Side-chain replacements in an antibody against a beta-hydroxyacyl-ACP dehydratase

The starting design is an antibody Fv that sits against the beta-hydroxyacyl-ACP dehydratase of a Rhodocyclaceae bacterium, mainly through its heavy-chain CDR loops, CDR-L1 and CDR-L2. Every structure and outcome here is computed, not measured.

Target sequence: MSATFAMPVGDPVFAGHFPDQPIVPGAWLLDHVVEAATASGLTGPWRLATVKFLSPVGPGEAVTLALQPARAGGLGFTLQHGERVVASGRIEGLEG

Starting design: VH: QVQLQQWGAGLLKPSETLSLTCAVYGGSVSRYRWSWIRQPPGKGLEWIGEINRSGSTNYNPSLKSRVTISVDTSKNQFSLKLSSVTAADTAVYYCARFYTGDGVFGFDNWGQGTLVTVSS VL: DVVMTQSPLSLPVTPGEPASISCRSSQSLSPLGVVIPVDWYLQKPGQSPQLLIYLGSYRFSGVPDRFSGSGSGTDFTLKISRVEAEDVGVYYCMQKSKGSYTFGQGTKVEIK

Here is the predicted structure of the unmutated complex.
């Protein structure tokens, strides 16, 4: 199962992040990871580990999130635009 | 490999306090989320509550006013108290670990169960 | 408050044939649809419950691949592709998405 989302083209954040090369902030992407992990039964507070931002994504571009159990603990995540990996990492609950 | 062994008084009168203990072997009680789950005779499973690694508790709302779960790190044990019992609290009580390591995400280890009977 | 409703509650089976157990939640359990916050447990006669399937479809260590789980939204299914005599017992679904854990009422699987 996966979820798809996009930051709206007209979002004010792009004026400050980066006028000549608008890109979606990493924090906005990771907020979706936290929301999905919470909905999957992982309780906070959360720790994000091994996060890699591998390519940028722009306004209105669709991002697909996938989660799976991780051998190191918690849930692994992958964010993709089409076949291109945008970010990956792991989220775990510090209290279980 | 973690192993759980549980004990406590098996026969209570109404209004008494149920008290059960679960000992943890092969791991630290401070490392995992622990739950108590009960099963009335011939019926299904009901989650009672949990205690997490920081010592915070989360209880089933239907039981919350009567439940206390605590940890004794010096003995490597955790416990359940359920106050003001009635015949409706007659059940087999289980302790269990909720595990999120090694690619697992669930109650992977359970105690042997303790029957508690509350006289009518 | 999430209610998990299992069907059937009693499932007599013939060894070698498939079996299917249904579990329905009173609320949608995965609004983002990323994982399924539902586990399946088996309680064999005289034993403590044991984990079979977690997060909807992941098999716990040592669980044979004849067991599979699926579902989304409010509807979740456990399938046994070829039932064996050792599969008898009571199967419980459990949700874990809403801050507490709720079990279904159980499905008793027995050899007919």
């Amino acid at each position: 199962m996966s979820a798809t989302f996009a930051m709206p083209v007209g979002d004010p954040v792009f004026a400050g992040h980066f006028p000549d090369q608008p890109i979606v902030p990493g924090a906005w992407l990771l907020d979706h990871v936290v929301e999905a992990a919470t909905a999957s039964g992982l309780t906070g507070p959360w720790r994000l580990a091994t996060v890699k931002f591998l390519s940028p994504v722009g306004p209105g571009e669709a991002v697909t999130l996938a989660l799976q159990p991780a051998r190191a603990g918690g849930l692994g995540f992958t964010l993709q635009h089409g076949e291109r990996v945008v970010a990956s990492g792991r989220i775990e609950g510090l209290e279980g | 490999q973690v192993q759980l062994q549980q004990w406590g008084a098996g026969l209570l009168k109404p209004s008494e306090t149920l008290s059960l203990t679960c000992a943890v072997y092969g791991g630290s009680v401070s490392r995992y989320r622990w739950s108590w789950i009960r099963q009335p005779p011939g019926k299904g499973l009901e989650w009672i509550g949990e205690i997490n690694r920081s010592g915070s508790t989360n209880y089933n709302p239907s039981l919350k006013s009567r439940v206390t779960i605590s940890v004794d790190t010096s003995k490597n044990q955790f416990s359940l108290k359920l106050s003001s019992v009635t015949a409706a609290d007659t059940a087999v009580y289980y302790c269990a670990r909720f595990y999120t390591g090694d690619g697992v995400f669930g109650f992977d280890n359970w105690g042997q169960g303790t029957l508690v009977t509350v006289s009518s | 408050d999430v209610v998990m409703t299992q069907s059937p509650l009693s499932l007599p089976v013939t060894p070698g044939e498939p079996a299917s157990i249904s579990c329905r939640s009173s609320q949608s359990l995965s609004p983002l649809g990323v994982v399924i916050p539902v586990d399946w447990y088996l309680q064999k006669p005289g034993q403590s419950p044991q984990l079979l399937i977690y997060l909807g479809s992941y098999r716990f260590s040592g669980v044979p691949d004849r067991f599979s789980g699926s579902g989304s939204g409010t509807d979740f299914t456990l399938k046994i592709s070829r039932v064996e005599a050792e599969d008898v017992g009571v199967y419980y679904c459990m949700q874990k998405s809403k801050g507490s854990y709720t079990f279904g009422q159980g499905t008793k699987v027995e050899i007919k």

Numbering runs sequentially along each chain, without an antibody scheme. Heavy Arg33, Asn52, Arg53 and Ser54 gather around the target's C-terminal tail. CDR-H3 pairs its backbone with target Ala70, Arg71 and Gly74, while heavy Phe105 rests against target Gly41, Leu42 and Leu75. CDR-L1 lies across the target's N-terminus, a helix and a strand, and light Tyr54, Leu55 and Tyr58 surround target Pro69. Each design is made from the template, the best design so far.

1. What does heavy T100G with light V34P do? It ranks lower than the starting design, which stays the template. Heavy Gly100 keeps the backbone hydrogen bond to target Gly74. Light Pro34 still lies along target Leu65 to Leu67 but trades Ala3 and Ala36 for Met1. That trade or a looser CDR-H3 could be responsible.

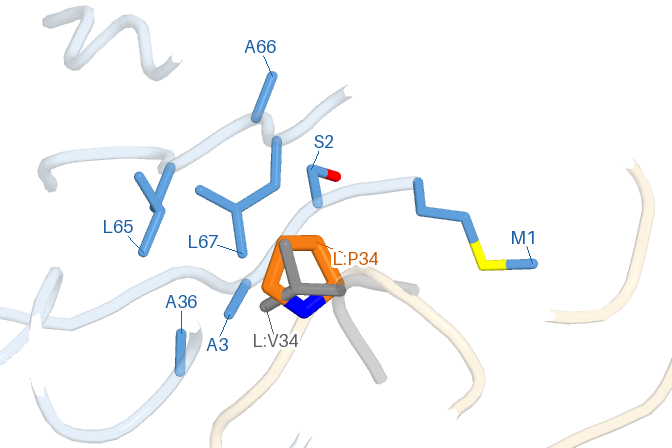
Light V34P near target Met1, Ala3, Ala36 and Leu65 to Leu67, with the old side chain gray, the new one orange and target residues blue. Only one of the repeated predictions is pictured each time, with dashes for its possible hydrogen bonds; a bond that most other predictions lack is treated as absent in the text.

2. How does light L32S/Y58R fare? The predicted loss is large, and neither replacement is kept. In the template, light Leu32 leans on target Glu35 and Ala36, and light Tyr58 on target Pro69. The new design cannot be placed reliably, so the loss of nonpolar and aromatic packing is only a plausible cause.

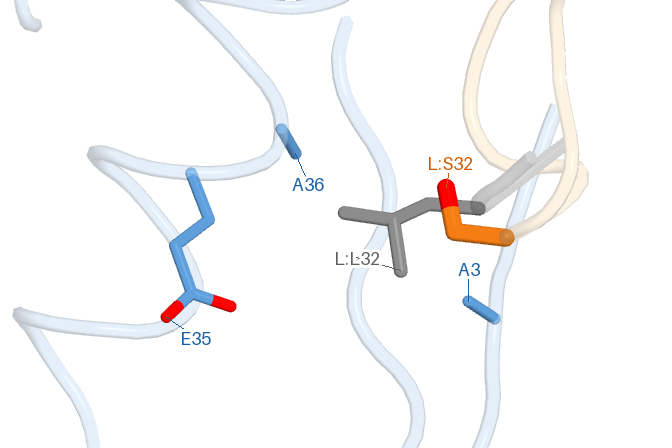
Light L32S beside target Ala3, Glu35 and Ala36.

3. What follows from heavy S54H with light L32V/G33Q/V35E? The design comes out far behind in the prediction and is dropped. It has no dependable pose. Previously, heavy Ser54 hydrogen-bonds to target Glu95, light Gly33 pairs with the backbone of target Ser2, and light Val35 meets target Ser40 and Leu67. A charge beside that leucine may be costly, but no replacement is tested alone.

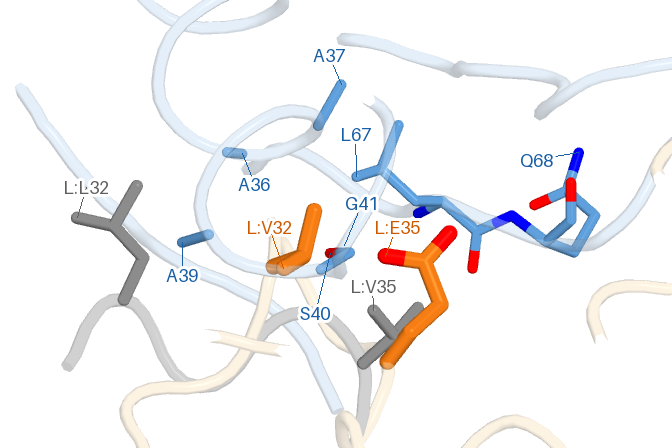
Light L32V/V35E, laid onto the earlier design's pose, near target Ala36, Ser40 and Leu67.

4. What about heavy R33Y/G103T with light V34L/L55E? The predicted effect is strongly negative, so the template stands. No reliable placement emerges. Tyrosine may be unable to reproduce the bond from heavy Arg33 to target Gly96, and light Glu55 would bring charge to nonpolar target Pro69. Added bulk could also disturb heavy position 103 at target Ala70, or light position 34 along target Leu65 to Leu67.

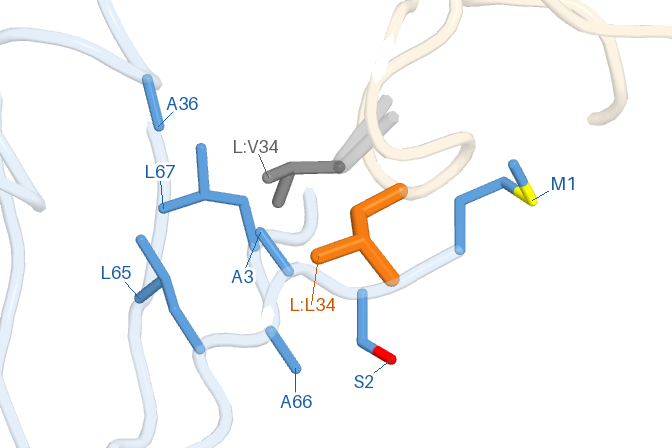
Light V34L, laid onto the earlier design's pose, among target Ala3, Ala36 and Leu65 to Leu67.

5. Where does heavy R33K with light L32F/Y54D/Y58F rank? It ranks far lower and is set aside. Its position on the target is uncertain. The replacements alter contacts with the target's tail, helix and Pro69 at once. Swapping the ring of light Tyr54 for a short acid is the sharpest chemical change, though the milder ones may matter too.

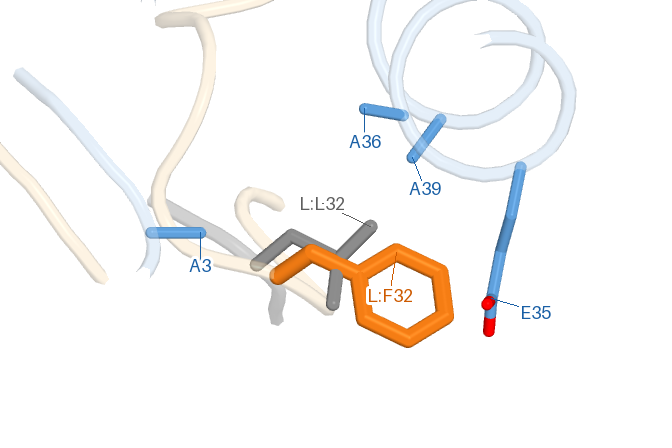
Light L32F, laid onto the earlier design's pose, near target Glu35, Ala36 and Ala39.

6. What happens with heavy G101M and light P31S/V34M/I36W? The modelled interface improves, and this design becomes the template. Heavy Gly101 only grazes the target, whereas methionine settles against target Ala72 and Gly73, a possible source of the gain. Light Ser31 brushes the target's N-terminus. Light Met34 gives up the valine's packing, and light Trp36 has no consistent contact here. Light Leu32 also leaves target Glu35, and light Val35 leaves target Ser40, so the contacts explain the result only partly.

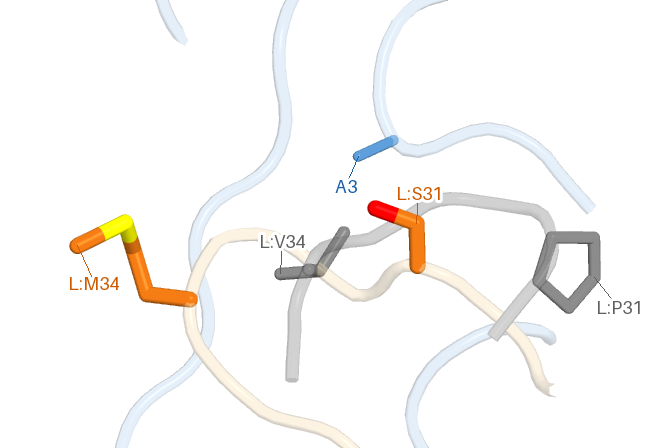
Light P31S/V34M near target Ala3, with the old binder laid onto the new pose.

7. What does heavy R33A do alone? It brings a predicted loss, and arginine stays. Heavy Arg33 hydrogen-bonds to target Thr43 and the backbones of Gly41 and Gly96, while alanine merely touches target Glu95. Heavy Asn52, Arg53 and Ser54 also lose interactions with that glutamate. The long arginine, rich in hydrogen-bond donors, probably holds the tail in place for its neighbours.

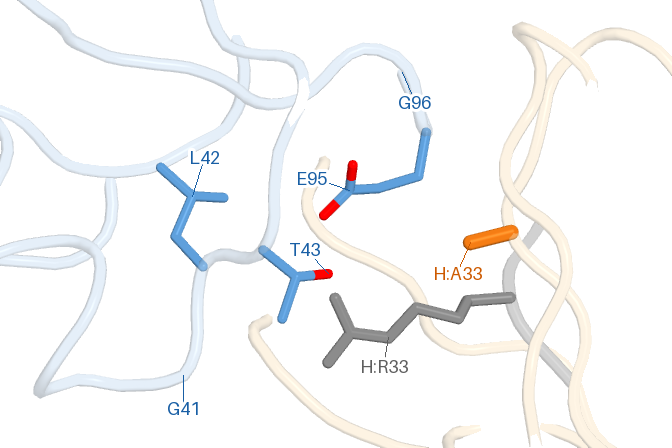
Heavy R33A with target Gly41, Thr43, Glu95 and Gly96.

8. How does light Y58W compare? The prediction is about level, and the template keeps tyrosine. Both rings cover target Pro69, and tryptophan also reaches target Gln68, with no evident benefit from its extra surface.

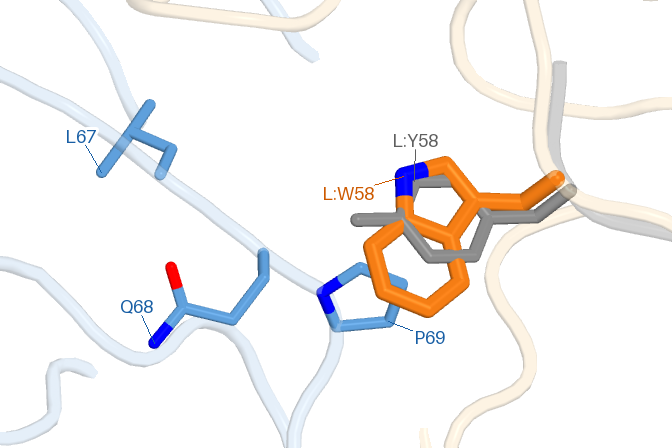
Light Y58W beside target Leu67, Gln68 and Pro69.

9. What comes of heavy D102E/F105Y? The modelled interface deteriorates sharply, and the pair is discarded. Heavy Glu102 preserves the backbone bond to target Arg71. Heavy Tyr105 stays against target Gly41 and Leu42 and hydrogen-bonds to the latter's backbone, but loses target Leu75. Light Trp36 gains target Met1. The hydroxyl may pull the ring from a nonpolar seat, although the longer acid could share the blame.

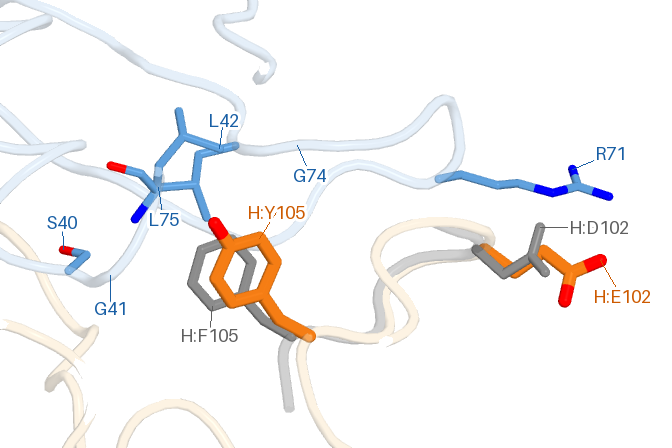
Heavy D102E/F105Y with target Gly41, Leu42, Arg71 and Leu75.

10. What is the effect of light S30G/P37S? This design comes out ahead in the prediction and is the new template. Light position 30 loses its faint contacts, and light Ser37 only skims target Ala39 and Ser40, where proline rests firmly on Ser40. Nearby, light Leu32 gains target Phe5, and light Val35 and Trp36 gain target Met1, with the valine leaving target Leu67. A more flexible CDR-L1 may seat its hydrophobic side chains better.

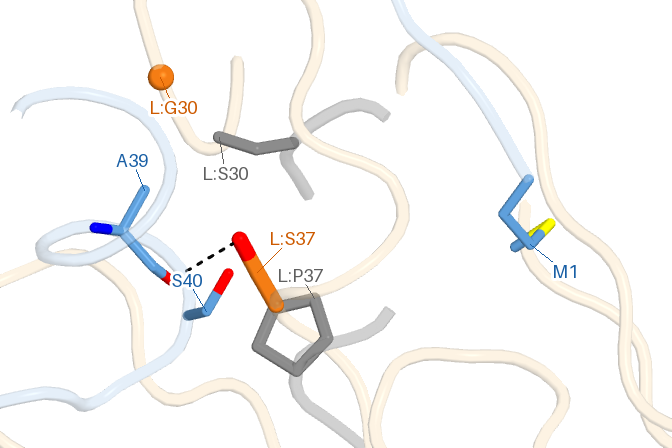
Light S30G/P37S near target Met1, Ala39 and Ser40.

11. How about heavy F105G with light S31R/L32G/Y58W? A large predicted loss leaves the template unchanged. The glycines remove the packing of heavy Phe105 around target Leu42 and Leu75, and of light Leu32 against target Phe5 and His32. CDR-H2 also loses bonds to target Glu95. Light Arg31 replaces serine's hydrogen bond to target Glu35 with salt bridges to Asp31 and Glu35, while light Trp58 lacks tyrosine's bond to the target Leu67 backbone. The new charge pairs apparently cannot offset the losses.

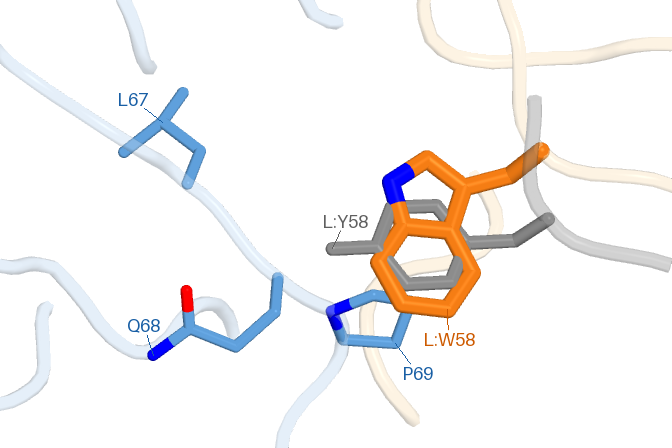
Light Y58W with target Leu67, Gln68 and Pro69.

12. Where does heavy S56N with light W36L/Y54G/L55D land? It ranks far lower and is not carried forward. No trustworthy pose is found. In the template, light Trp36 now spans target Met1 to Ala3, Ala36 and Leu65 to Leu67, while light Tyr54 and Leu55 cover target Pro69. Shrinking or charging these side chains probably matters more than changing heavy Ser56, which hardly reaches target Glu95.

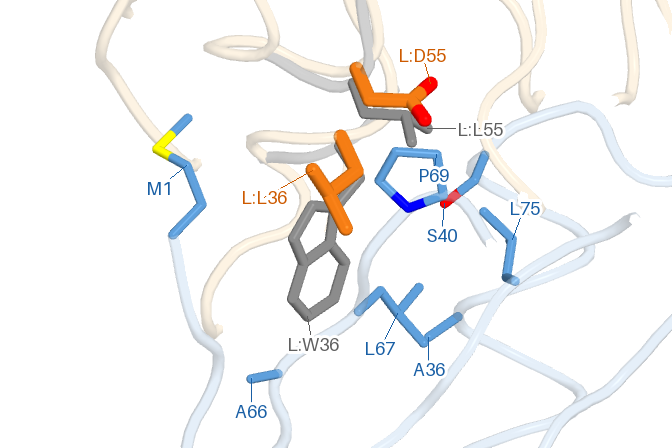
Light W36L/L55D, laid onto the earlier design's pose, near target Met1, Leu67, Pro69 and Leu75.

13. What does light M34V, a return to the starting residue, do? The predicted effect is negative, so methionine remains. Light Met34 now lies along target Glu35, Ala36 and Ala39, whereas valine just grazes Ala39, and neighbouring contacts shuffle. In this arrangement of the loop, the longer, flexible side chain seems better able to reach the helix.

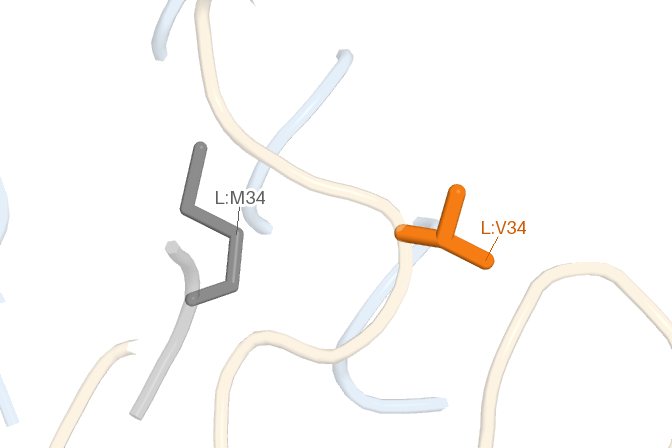
Light M34V, with the old binder laid onto the new pose and no target residue close enough to draw.

14. How does light L29R fare? It yields a predicted gain and becomes the template. The leucine scarcely meets target Ala39, and the arginine has no lasting contact. Elsewhere, heavy Ser56 gains a hydrogen bond to target Glu95, and light Trp36 gains one to the target Leu67 backbone while leaving Ala36. The benefit appears indirect, and the contacts do not show how it arises.

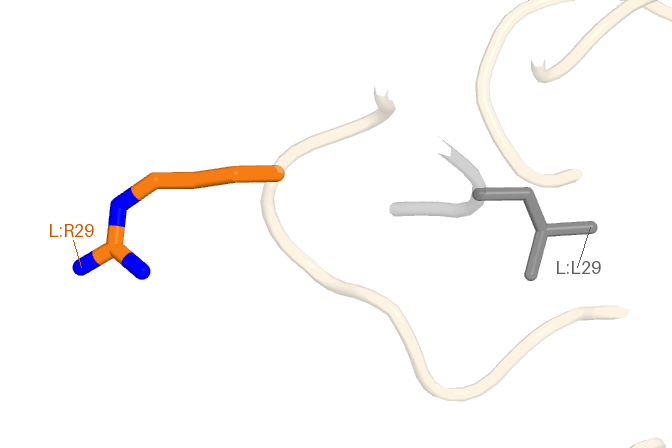
Light L29R, with the old binder laid onto the new pose and no target residue within drawing range.

15. What happens with light S97F? The ranking is essentially unchanged, and serine is retained. It lightly touches target Ala39, while phenylalanine finds no steady partner. Hydrogen bonds from heavy Ser56 and light Trp36 and Lys96 to the target disappear, which suggests that they are not decisive.

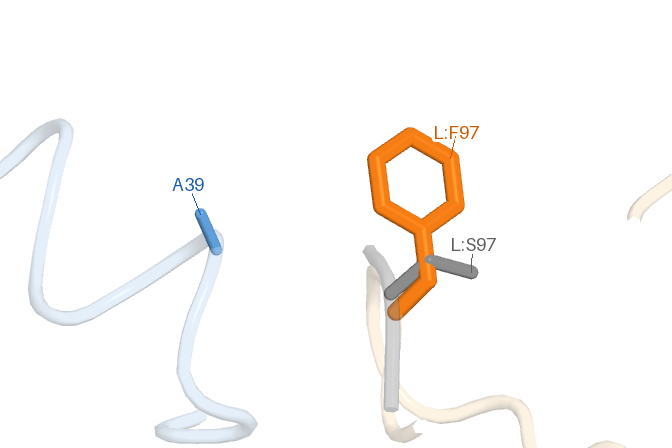
Light S97F near target Ala39.

The best design overall is design 14, carrying heavy G101M and light L29R/S30G/P31S/V34M/I36W/P37S. It ranks far higher than the start, and its interface is predicted with confidence.

Final design: VH: QVQLQQWGAGLLKPSETLSLTCAVYGGSVSRYRWSWIRQPPGKGLEWIGEINRSGSTNYNPSLKSRVTISVDTSKNQFSLKLSSVTAADTAVYYCARFYTMDGVFGFDNWGQGTLVTVSS VL: DVVMTQSPLSLPVTPGEPASISCRSSQSRGSLGMVWSVDWYLQKPGQSPQLLIYLGSYRFSGVPDRFSGSGSGTDFTLKISRVEAEDVGVYYCMQKSKGSYTFGQGTKVEIK

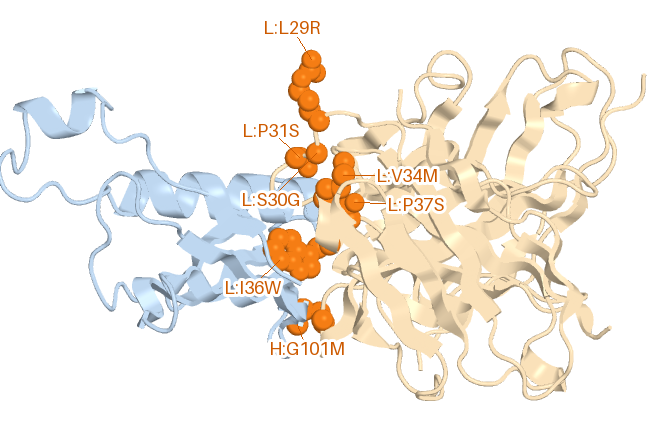
The whole final complex, with the target pale blue, the binder pale orange and side chains that differ from the start as orange spheres.

The predictions favor hydrogen bonding at the target's tail and hydrophobic coverage elsewhere. At the tail they favor heavy Arg33, supported by polar CDR-H2 residues around target Glu95. In CDR-H3 they favor backbone pairing with target Ala70, Arg71 and Gly74, with heavy Met101 alongside and the nonpolar ring of heavy Phe105 against target Leu42 and Leu75. On the light chain, the favored design sets Leu32 against target Phe5 and the helix, light Trp36 across the target's N-terminus and Leu65 to Leu67, and light Tyr54, Leu55 and Tyr58 around target Pro69.

Single replacements support heavy Arg33 and light Met34 and Arg29, though the last two are not among the final steady contacts, and show that tryptophan is tolerated at light position 58. The other preferences are inferred from contacts and grouped replacements. The predictions disfavor designs that shrink the hydrophobic anchors, put charges around target Pro69, or give up nonpolar packing in exchange for a hydrogen bond or salt bridge.